# Fitting an antibody to primosomal replication protein N

How can a binder cover greasy side chains while satisfying the charges beside them? This site on primosomal replication protein N, from Betaproteobacteria, consists largely of strands where valine, isoleucine and leucine lie among glutamates and arginines. Burying hydrocarbon is generally favorable, but a charge stripped of water needs a partner.

Target sequence: MTRPPPASSQQPESAALLNRVELSGVLIERKALRFTPAGVPVTECLIGHQSEQLEAGSNRRVECEVPAIALGETAHWLQAASPGTRLQLSGFLAARSRHSRQPRLHVTKIEFVEGNQDAKVLQEEG

Starting antibody Fv: VH: QVQLQESGPGLVKPSQTLSLTCSFSGFSLSYLTYDIGWIRQPSGKGLEWLAYISSSGSTYYNPSLKSRLTISKDTSKNQVSLKITSVTAADTAVYFCARKIFIMIEYWGQGTLVTVSS VL: DIQMTQSTSSLSASVGDRVTITCRASQRINKRVAWYQQKPGKAVKLLIYYASTLQSGVPSRFSGSGSGTDYTLTISSLQQEDFATYFCQQSDDDLWTFGQGTKLEIK

Here is the predicted structure of the unmutated complex.
């Protein structure tokens, strides 16, 4: 036996793979659609977030701007939205590049809330 | 579609409490945070923010007026109310309610005039 | 508390002029600035948010810029319907702070 079967150890891929962010916000701005060298559509954008959170027993108001990026079909959905559109996002955090360690949200799922965009719902495989 | 409508007494005597109501409709924000607030404008003067209440019920007040202000929400009626105690002629103004999402006050009511006079 | 100062209370201009209205914050406010237009008898209208993002339905002759403490609203070619009072507003600190307003009048 070369090594224990991974199935018997139940490789902790579910726990070890956790990098999941859910965020409600407003599309502040987006860059024009562009494409990777492989032809994958890309939309870069900025998401405005506000909420109230319970932290260490105290309620606090939270406001921030979150840089975000979407590839593939999600990129097209963001291009169809106007700035000011309200949305709920799911995705994961990753560095901008090998040379910039500032994180941005990689959007894998979008739900548009309120307005003319509510037909453009959920594209993420979850 | 979002609509906001102010309702107020028109005329209030000095030293009394001014009560205002904002009725709103056309939005459901169970998955987004919004703020409903009050802004006033005395004749010929600028806009002065008074208070807002968040969708979760947290309240925020203009520090210079905080002791006289109470903002509250009745979610079953889709209404936000503002009370201003001990009014004087300086409280004569047009009162607006407005909705803010993030940094945008995108919807304003038409405004209601309140005159404080004997 | 953050203060917003519009040092010019009124400004005279002619149709076709380029107009710039300024607003200064008492501290850095991270581009969390919006601009509003108010005309007598009309609802207050949002023009610009996040310092430079144009609200849907606002004519492209309106633009915003700035960072840190200094922010501007520019109208590139003034039209008759643009004579109004303009307010800046910040929300970097959980408060809604307006500038004093700048009234734009016909020359």
């Amino acid at each position: 036996m070369t090594r224990p079967p991974p199935a018997s150890s139940q490789q902790p891929e579910s726990a070890a793979l956790l990098n999941r962010v859910e965020l409600s916000g407003v599309l502040i701005e987006r860059k024009a659609l562009r494409f990777t060298p492989a032809g994958v559509p890309v939309t870069e954008c900025l998401i405005g977030h506000q909420s109230e959170q319970l932290e260490a027993g105290s309620n606090r108001r939270v406001e921030c701007e979150v840089p975000a990026i979407a590839l593939g079909e999600t990129a097209h959905w963001l291009q169809a939205a106007s700035p000011g559109t309200r949305l709920q996002l799911s995705g994961f955090l990753a560095a901008r590049s090998r040379h910039s360690r500032q994180p941005r949200l990689h959007v894998t799922k979008i739900e548009f809330v309120e307005g003319n965009q509510d037909a453009k719902v959920l594209q993420e495989e979850g | 579609q979002v609509q906001l409508q102010e309702s107020g007494p028109g005329l209030v005597k000095p030293s009394q409490t001014l009560s205002l109501t904002c009725s709103f409709s056309g939005f459901s924000l169970s998955y987004l945070t919004y703020d409903i607030g009050w802004i006033r404008q005395p004749s010929g003067k600028g806009l002065e923010w008074l208070a807002y209440i968040s969708s979760s019920g947290s309240t925020y007040y203009n520090p210079s007026l905080k002791s006289r202000l109470t903002i509250s929400k009745d979610t079953s009626k889709n209404q936000v109310s503002l009370k201003i105690t001990s009014v004087t002629a300086a409280d004569t103004a047009v009162y607006f309610c407005a909705r803010k999402i993030f940094i945008m006050i995108e919807y304003w009511g038409q405004g209601t005039l309140v005159t404080v006079s004997s | 508390d953050i203060q917003m100062t519009q040092s010019t209370s009124s400004l005279s201009a002619s149709v076709g002029d380029r107009v710039t209205i300024t607003c200064r914050a008492s501290q850095r406010i991270n581009k969390r600035v919006a601009w509003y237009q108010q005309k007598p008898g009309k609802a207050v209208k949002l023009l610009i948010y996040y310092a430079s993002t144009l609200q849907s339905g606002v004519p492209s002759r309106f633009s915003g810029s700035g960072s840190g403490t200094d922010y501007t609203l520019t109208i590139s070619s003034l039209q008759q319907e643009d004579f109004a009072t303009y307010f800046c507003q910040q929300s970097d600190d959980d408060l809604w702070t307006f500038g004093q307003g700048t009234k734009l009048e016909i020359k």

All structures and outcomes here are computed, and none has been confirmed by experiment. Binder residues carry H: for the heavy chain or L: for the light chain, while target residues have no prefix. Numbering is sequential along each chain. Each variant is made from the template, the best design so far.

## 1. H:F102Y

Problem: H:Phe102, in CDR-H3, rests against Ile28, Gly48 and Glu65, and its backbone hydrogen-bonds to Gln50. If we swap in tyrosine, does the predicted hold change?

Solution: Yes, it improves, and this variant becomes the template. The ring now also reaches Val26 and His49, and a hydrogen bond to Glu65 replaces the one to Gln50. Tyrosine probably suits this boundary between nonpolar and acidic surface.

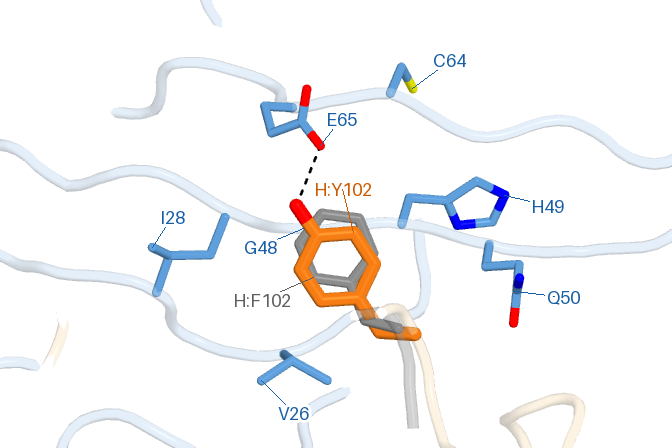
H:F102Y near Val26, Ile28, His49 and Glu65, with the old side chain gray, the new one orange and target residues blue. Here and below, any dashes link polar atoms that lie close in one sampled model; a bond that most other predictions lack is treated as absent in the text.

## 2. H:S56R/H:R99K

Problem: H:Ser56, in CDR-H2, hydrogen-bonds to Glu52. H:Arg99, in CDR-H3, pairs with Glu114 but sits near Arg86. Are these mutations likely to hurt the interaction?

Solution: No, it is predicted to stay about the same, and the template stands. The pose shifts, H:Arg56 leans on Glu52, and H:Lys99 has no lasting contact. Lost attractions and relieved repulsion may cancel.

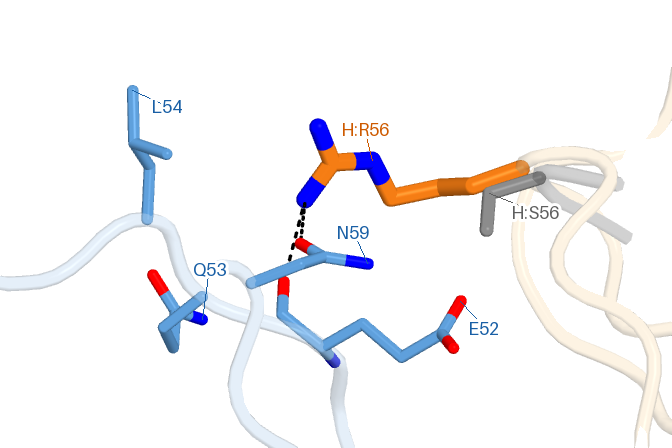
H:S56R beside Glu52, Gln53, Leu54 and Asn59.

## 3. H:T33M

Problem: H:Thr33, in CDR-H1, only grazes Gln50, Ser51 and Glu52. Does methionine tighten or loosen the modelled complex?

Solution: Neither; the prediction is essentially unchanged, so the template stays. Methionine meets Arg86 in a shifted pose, apparently for no net gain.

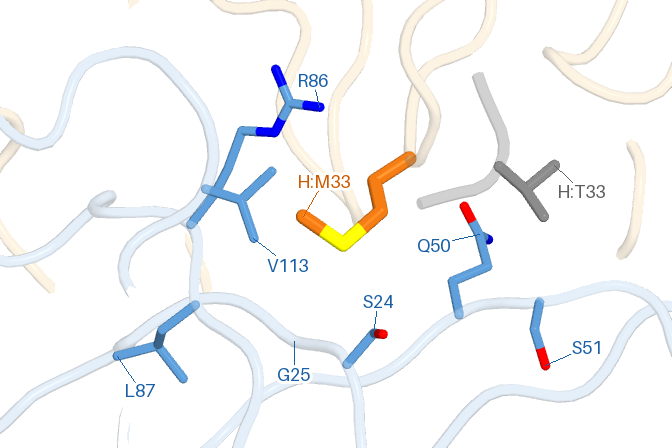
H:T33M with Gln50, Ser51, Arg86 and Val113.

## 4. H:D35E/H:Y52D

Problem: H:Asp35, in CDR-H1, forms a salt bridge with Arg61, while H:Tyr52, in CDR-H2, lies against that arginine. Estimate whether these mutations improve, impair or maintain binding.

Solution: They impair predicted binding and are dropped. Both new acids pair with Arg61, but the pose shifts and H:Glu35 sits near Glu52. Crowded negative charge or the missing ring may outweigh the added bridge.

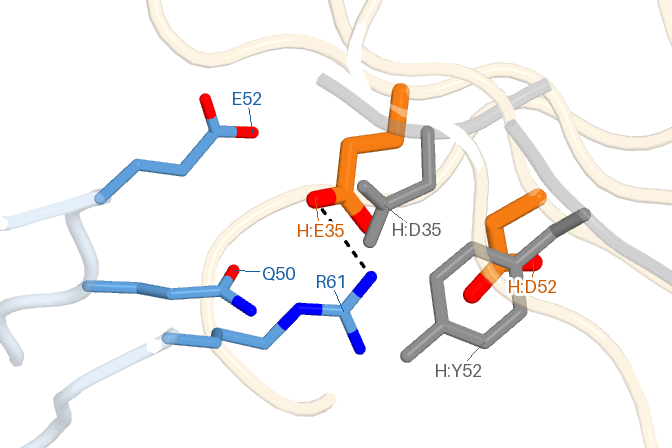
H:D35E/H:Y52D around Gln50, Glu52 and Arg61.

## 5. H:Y102K/L:R32Y

Problem: H:Tyr102 covers the patch around Ile28 and bonds to Glu65. L:Arg32, in CDR-L1, bridges Glu63 and Glu65. With both swapped, does the binder hold on differently?

Solution: Yes, its predicted hold is far weaker, and the template stays. In a shifted pose, H:Lys102 leaves the patch for Glu63, while L:Tyr32 hydrogen-bonds to Glu65. Losing the aromatic cover and losing the arginine's salt bridges could both contribute.

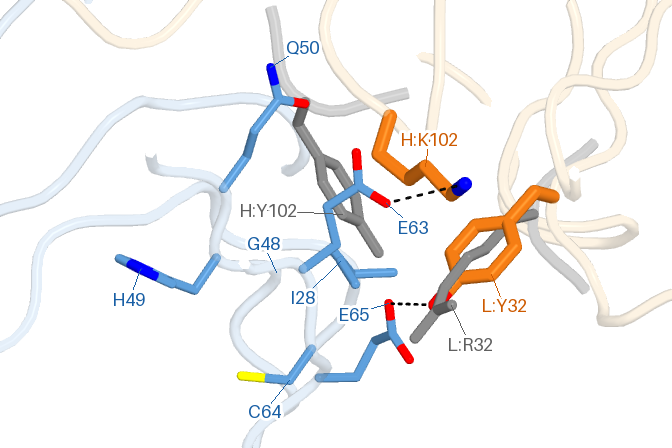
H:Y102K/L:R32Y with Ile28, Gln50, Glu63 and Glu65.

## 6. L:Y49L/L:S91R

Problem: Framework residue L:Tyr49 touches Ile28 and hydrogen-bonds to the Gly84 backbone. L:Ser91, in CDR-L3, scarcely reaches Glu63. Is this pair of mutations likely to hurt?

Solution: No, it is predicted to help, and it becomes the template. The pose shifts, leucine keeps the Ile28 contact, and both L:Arg91 and H:Lys100 form salt bridges with Glu63. The H:Lys100 backbone also bonds to Arg86. Better charge pairing is a plausible reason, though neither mutation is tested alone.

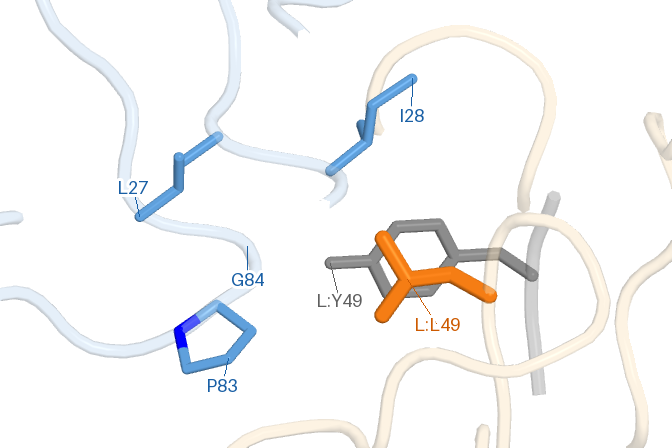
L:Y49L near Leu27, Ile28, Pro83 and Gly84.

## 7. L:L49H/L:R91K

Problem: L:Leu49 contacts Ile28, and L:Arg91 pairs with Glu63. Do histidine and lysine tighten or loosen the modelled complex?

Solution: They loosen it in the model and are discarded. Both contacts survive, but L:Lys91 sits near Arg61, and H:Lys100 loses its links to Glu63 and Arg86. Repulsion, or a more polar neighbor for Ile28, may be responsible.

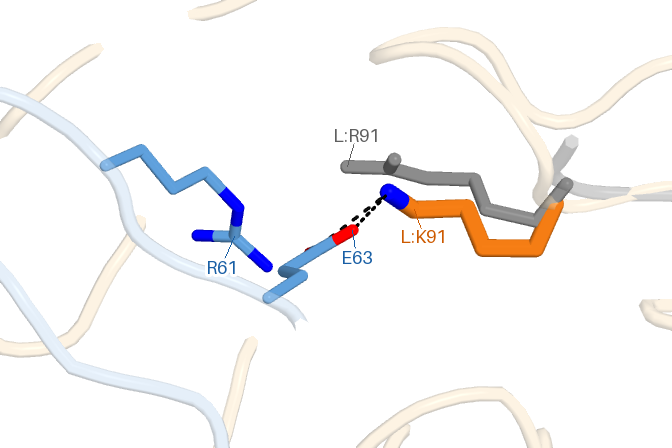
L:R91K with Arg61 and Glu63.

## 8. L:Y50F

Problem: L:Tyr50, in CDR-L2, lies against Ile28, Glu29, Leu46 and Glu65. Estimate whether removing its hydroxyl improves, impairs or maintains binding.

Solution: Predicted binding is impaired, so tyrosine stays. Phenylalanine loses Glu29 while keeping the other neighbors. The hydroxyl probably suits the acidic rim of this patch.

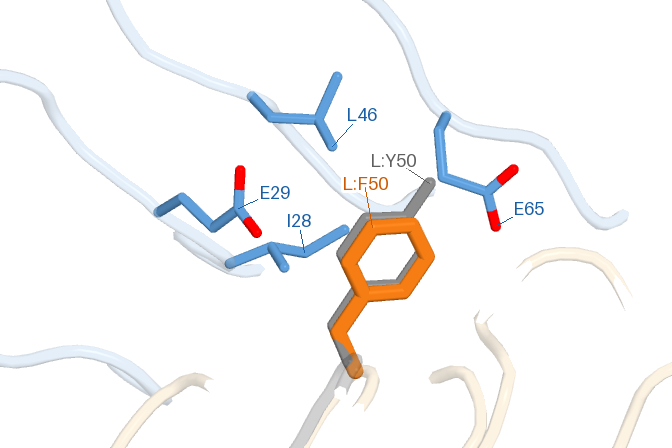
L:Y50F among Ile28, Glu29, Leu46 and Glu65.

## 9. H:S54E

Problem: H:Ser54, in CDR-H2, hydrogen-bonds to Glu52. If we swap in glutamate, does the hold change?

Solution: Yes, the predicted hold drops sharply, and serine is kept. Glutamate gains a salt bridge with Arg61 but presses against Glu52, which also loses its bond to H:Tyr60. Replacing a hydrogen-bond donor with a like charge probably explains the cost.

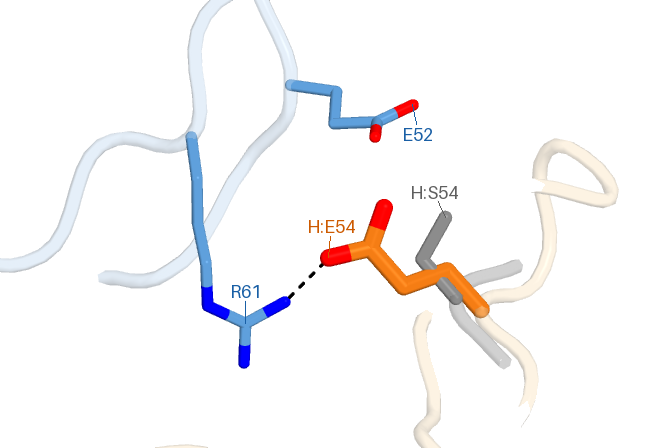
H:S54E beside Glu52 and Arg61.

## 10. L:K31H/L:L49Y

Problem: L:Lys31, in CDR-L1, forms a salt bridge with Glu29, and L:Leu49 touches Ile28. Would these mutations hurt the interaction?

Solution: Yes, they are predicted to, so the template stands. The pose shifts and tyrosine regains its Gly84 backbone bond, but histidine finds no stable partner. Being mostly neutral, it is probably a poor substitute for lysine, although the tyrosine may share the blame.

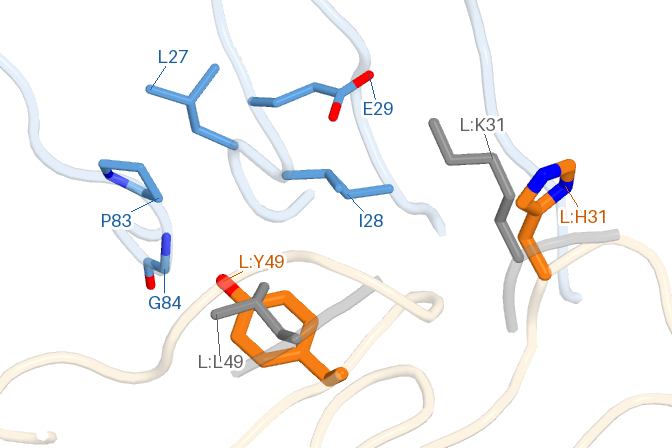
L:K31H/L:L49Y near Ile28, Glu29 and Gly84.

## 11. H:I101S

Problem: H:Ile101, in CDR-H3, nestles against Val26, Gly84 and Arg86. Does serine tighten or loosen the complex?

Solution: The modelled complex loosens, so isoleucine remains. Serine hydrogen-bonds to Arg86 but gives up the packing, suggesting that nonpolar bulk is worth more here.

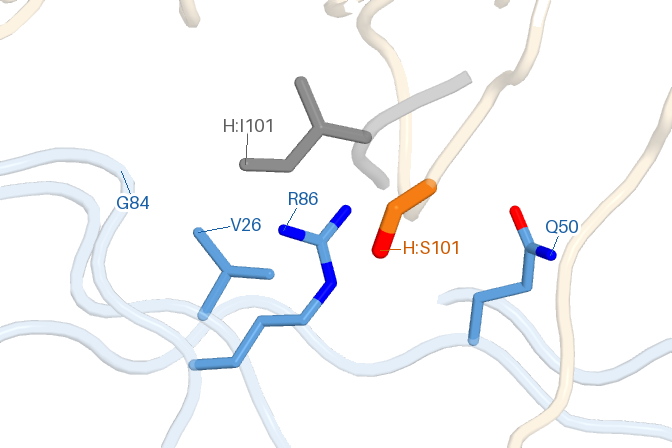
H:I101S with Val26, Gly84 and Arg86.

## 12. L:S56F

Problem: L:Ser56, in CDR-L2, just brushes Ser82 and Pro83. Estimate whether phenylalanine improves, impairs or maintains binding.

Solution: It impairs predicted binding and is set aside. The ring meets Ser82, while H:Tyr102 loses a contact with Glu63. These small changes do not clearly explain the result.

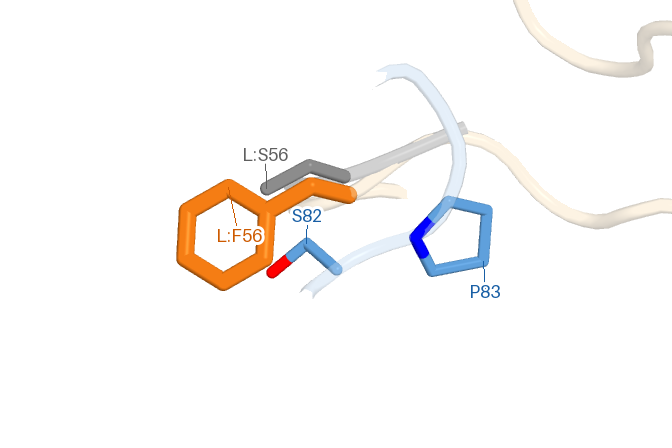
L:S56F beside Ser82 and Pro83.

## 13. H:T33M/L:T53S

Problem: H:Thr33 now has no regular partner. L:Thr53, in CDR-L2, touches Ile28 and Pro83 and hydrogen-bonds to the Ile28 backbone. With both swapped, does the binder hold on differently?

Solution: Yes, it is predicted to hold better, and this variant becomes the template. Methionine reaches Val113, and serine keeps the backbone bond and Pro83. Nearby, L:Leu49 gains Pro83 and L:Tyr50 bonds to Glu65. The smaller serine may let its neighbors settle. H:T33M alone was neutral, but on a different template, so the credit cannot be assigned.

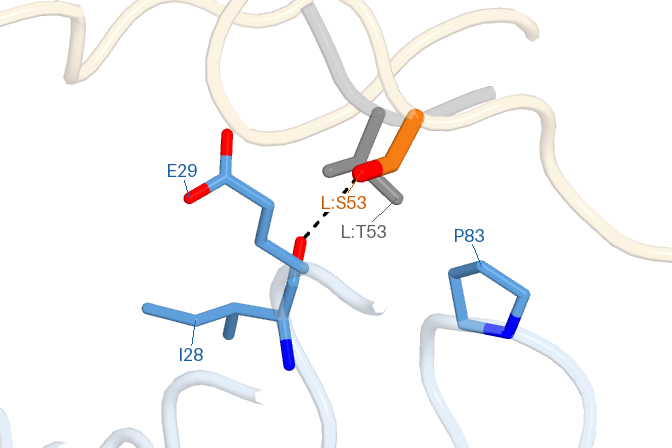
L:T53S near Ile28, Glu29 and Pro83.

## 14. H:Y102M/L:S53T

Problem: H:Tyr102 contacts Val26, Ile28, Gly48, His49 and Glu65. L:Ser53 meets Pro83 and the Ile28 backbone. Are these mutations likely to hurt?

Solution: Yes, the predicted loss is large, and the template stays. The pose shifts, and methionine touches only Ser24 and Val26, while threonine recovers its earlier contacts. The missing ring and its Glu65 bond seem the likelier cause, though this is not isolated.

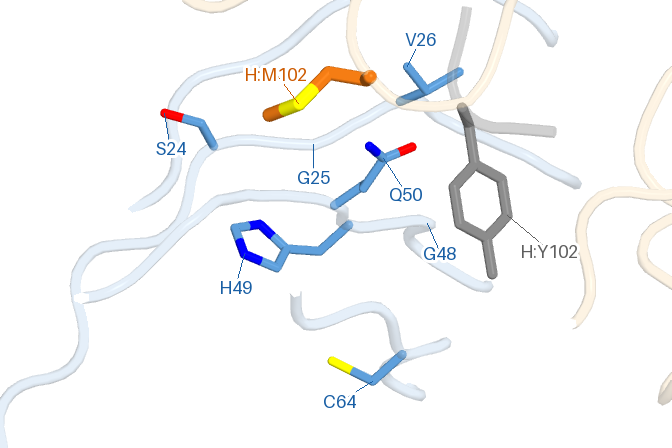
H:Y102M with Ser24, Val26, Gly48 and His49.

## 15. H:G26E/L:L49D

Problem: H:Gly26, in CDR-H1, skims Gln117, and L:Leu49 sits against Ile28 and Pro83. Do acids here tighten or loosen the complex?

Solution: They loosen the modelled complex and are not kept. Glutamate finds no lasting partner, and aspartate hardly reaches Ile28. A short, charged side chain probably fits that nonpolar spot poorly, though replacing a flexible glycine could also matter.

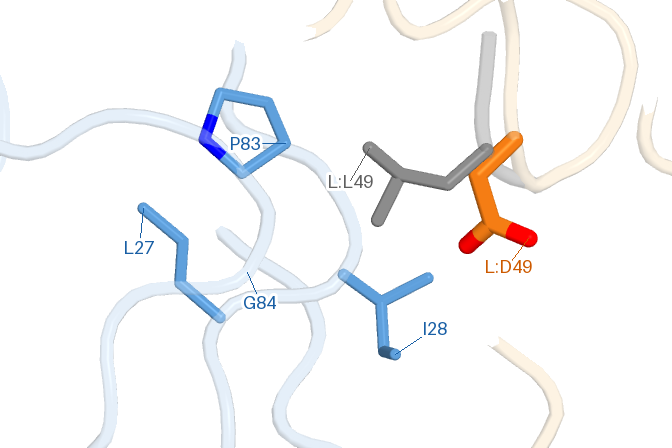
L:L49D near Ile28, Pro83 and Gly84.

## 16. H:R99H/L:R91I

Problem: H:Arg99 lies near the like charge of Arg86, and L:Arg91 pairs with Glu63. Estimate whether replacing both improves, impairs or maintains binding.

Solution: Binding is expected to suffer, so both arginines stay. In a shifted pose, histidine only grazes Arg86 and isoleucine makes no sustained contact. The lost salt bridge may outweigh any relief from repulsion.

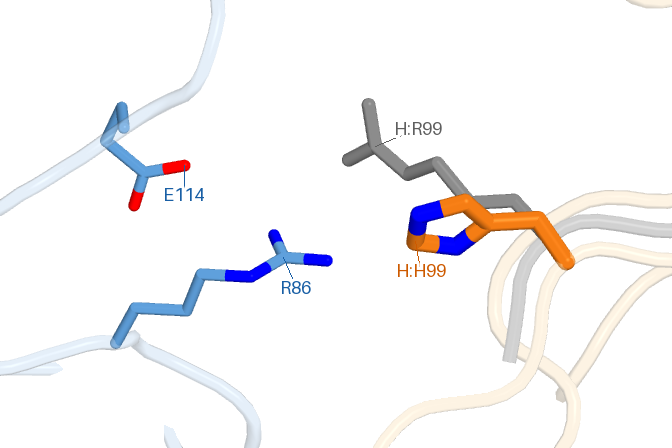
H:R99H with Arg86 and Glu114.

## 17. H:S56P/L:R32W

Problem: H:Ser56 hydrogen-bonds to Glu52, and L:Arg32 pairs with Glu65. If we swap in proline and tryptophan, does the hold change?

Solution: Yes, the predicted hold is far weaker, and the template stands. The pose shifts, proline loses the Glu52 bond, and tryptophan lies against Ile28 and Glu65. Added packing apparently cannot make up for depriving both glutamates of a partner.

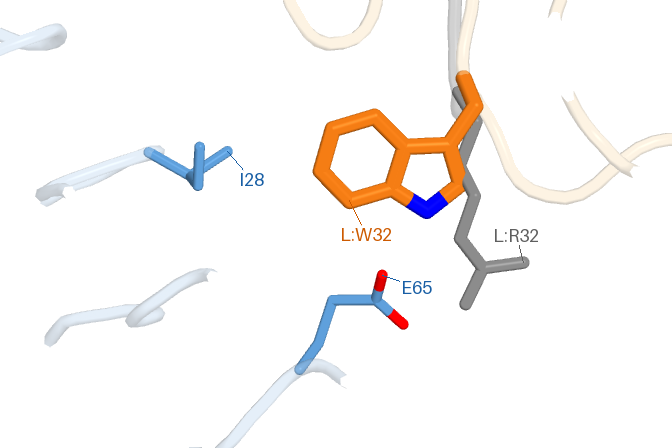
L:R32W beside Ile28 and Glu65.

## What this target wants from a binder

The best design carries H:T33M/H:F102Y/L:Y49L/L:T53S/L:S91R. Its predicted binding is far better than that of the start, and its interface is modelled with confidence.

Final sequence: VH: QVQLQESGPGLVKPSQTLSLTCSFSGFSLSYLMYDIGWIRQPSGKGLEWLAYISSSGSTYYNPSLKSRLTISKDTSKNQVSLKITSVTAADTAVYFCARKIYIMIEYWGQGTLVTVSS VL: DIQMTQSTSSLSASVGDRVTITCRASQRINKRVAWYQQKPGKAVKLLILYASSLQSGVPSRFSGSGSGTDYTLTISSLQQEDFATYFCQQRDDDLWTFGQGTKLEIK

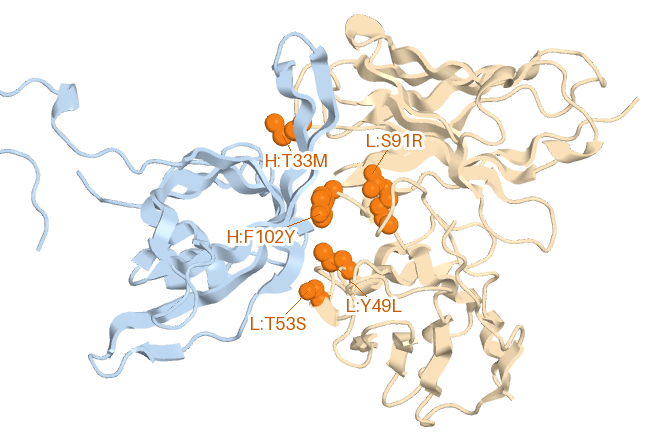
The final complex, with the target pale blue, the binder pale orange and side chains that differ from the start as orange spheres.

The predictions favor nonpolar cover over Val26, Ile28 and Pro83, supplied by H:Ile101, L:Leu49 and the rings of H:Tyr102 and L:Tyr50. Both rings border glutamates, and at both positions tyrosine outperforms phenylalanine. H:Met33 against Val113 and a small L:Ser53 at the Ile28 backbone are favored as a pair.

Around that core, they favor a partner for each charge: L:Lys31 for Glu29, L:Arg32 for Glu65, L:Arg91 for Glu63 and H:Asp35 for Arg61, although this evidence comes from paired mutations. Glu52 is met by the neutral hydroxyls of H:Ser54, H:Ser56, H:Ser58 and H:Tyr60.

They disfavor acids near Glu52, even those that reach Arg61, as well as small polar or charged replacements in the nonpolar core and trading a salt bridge for bulk.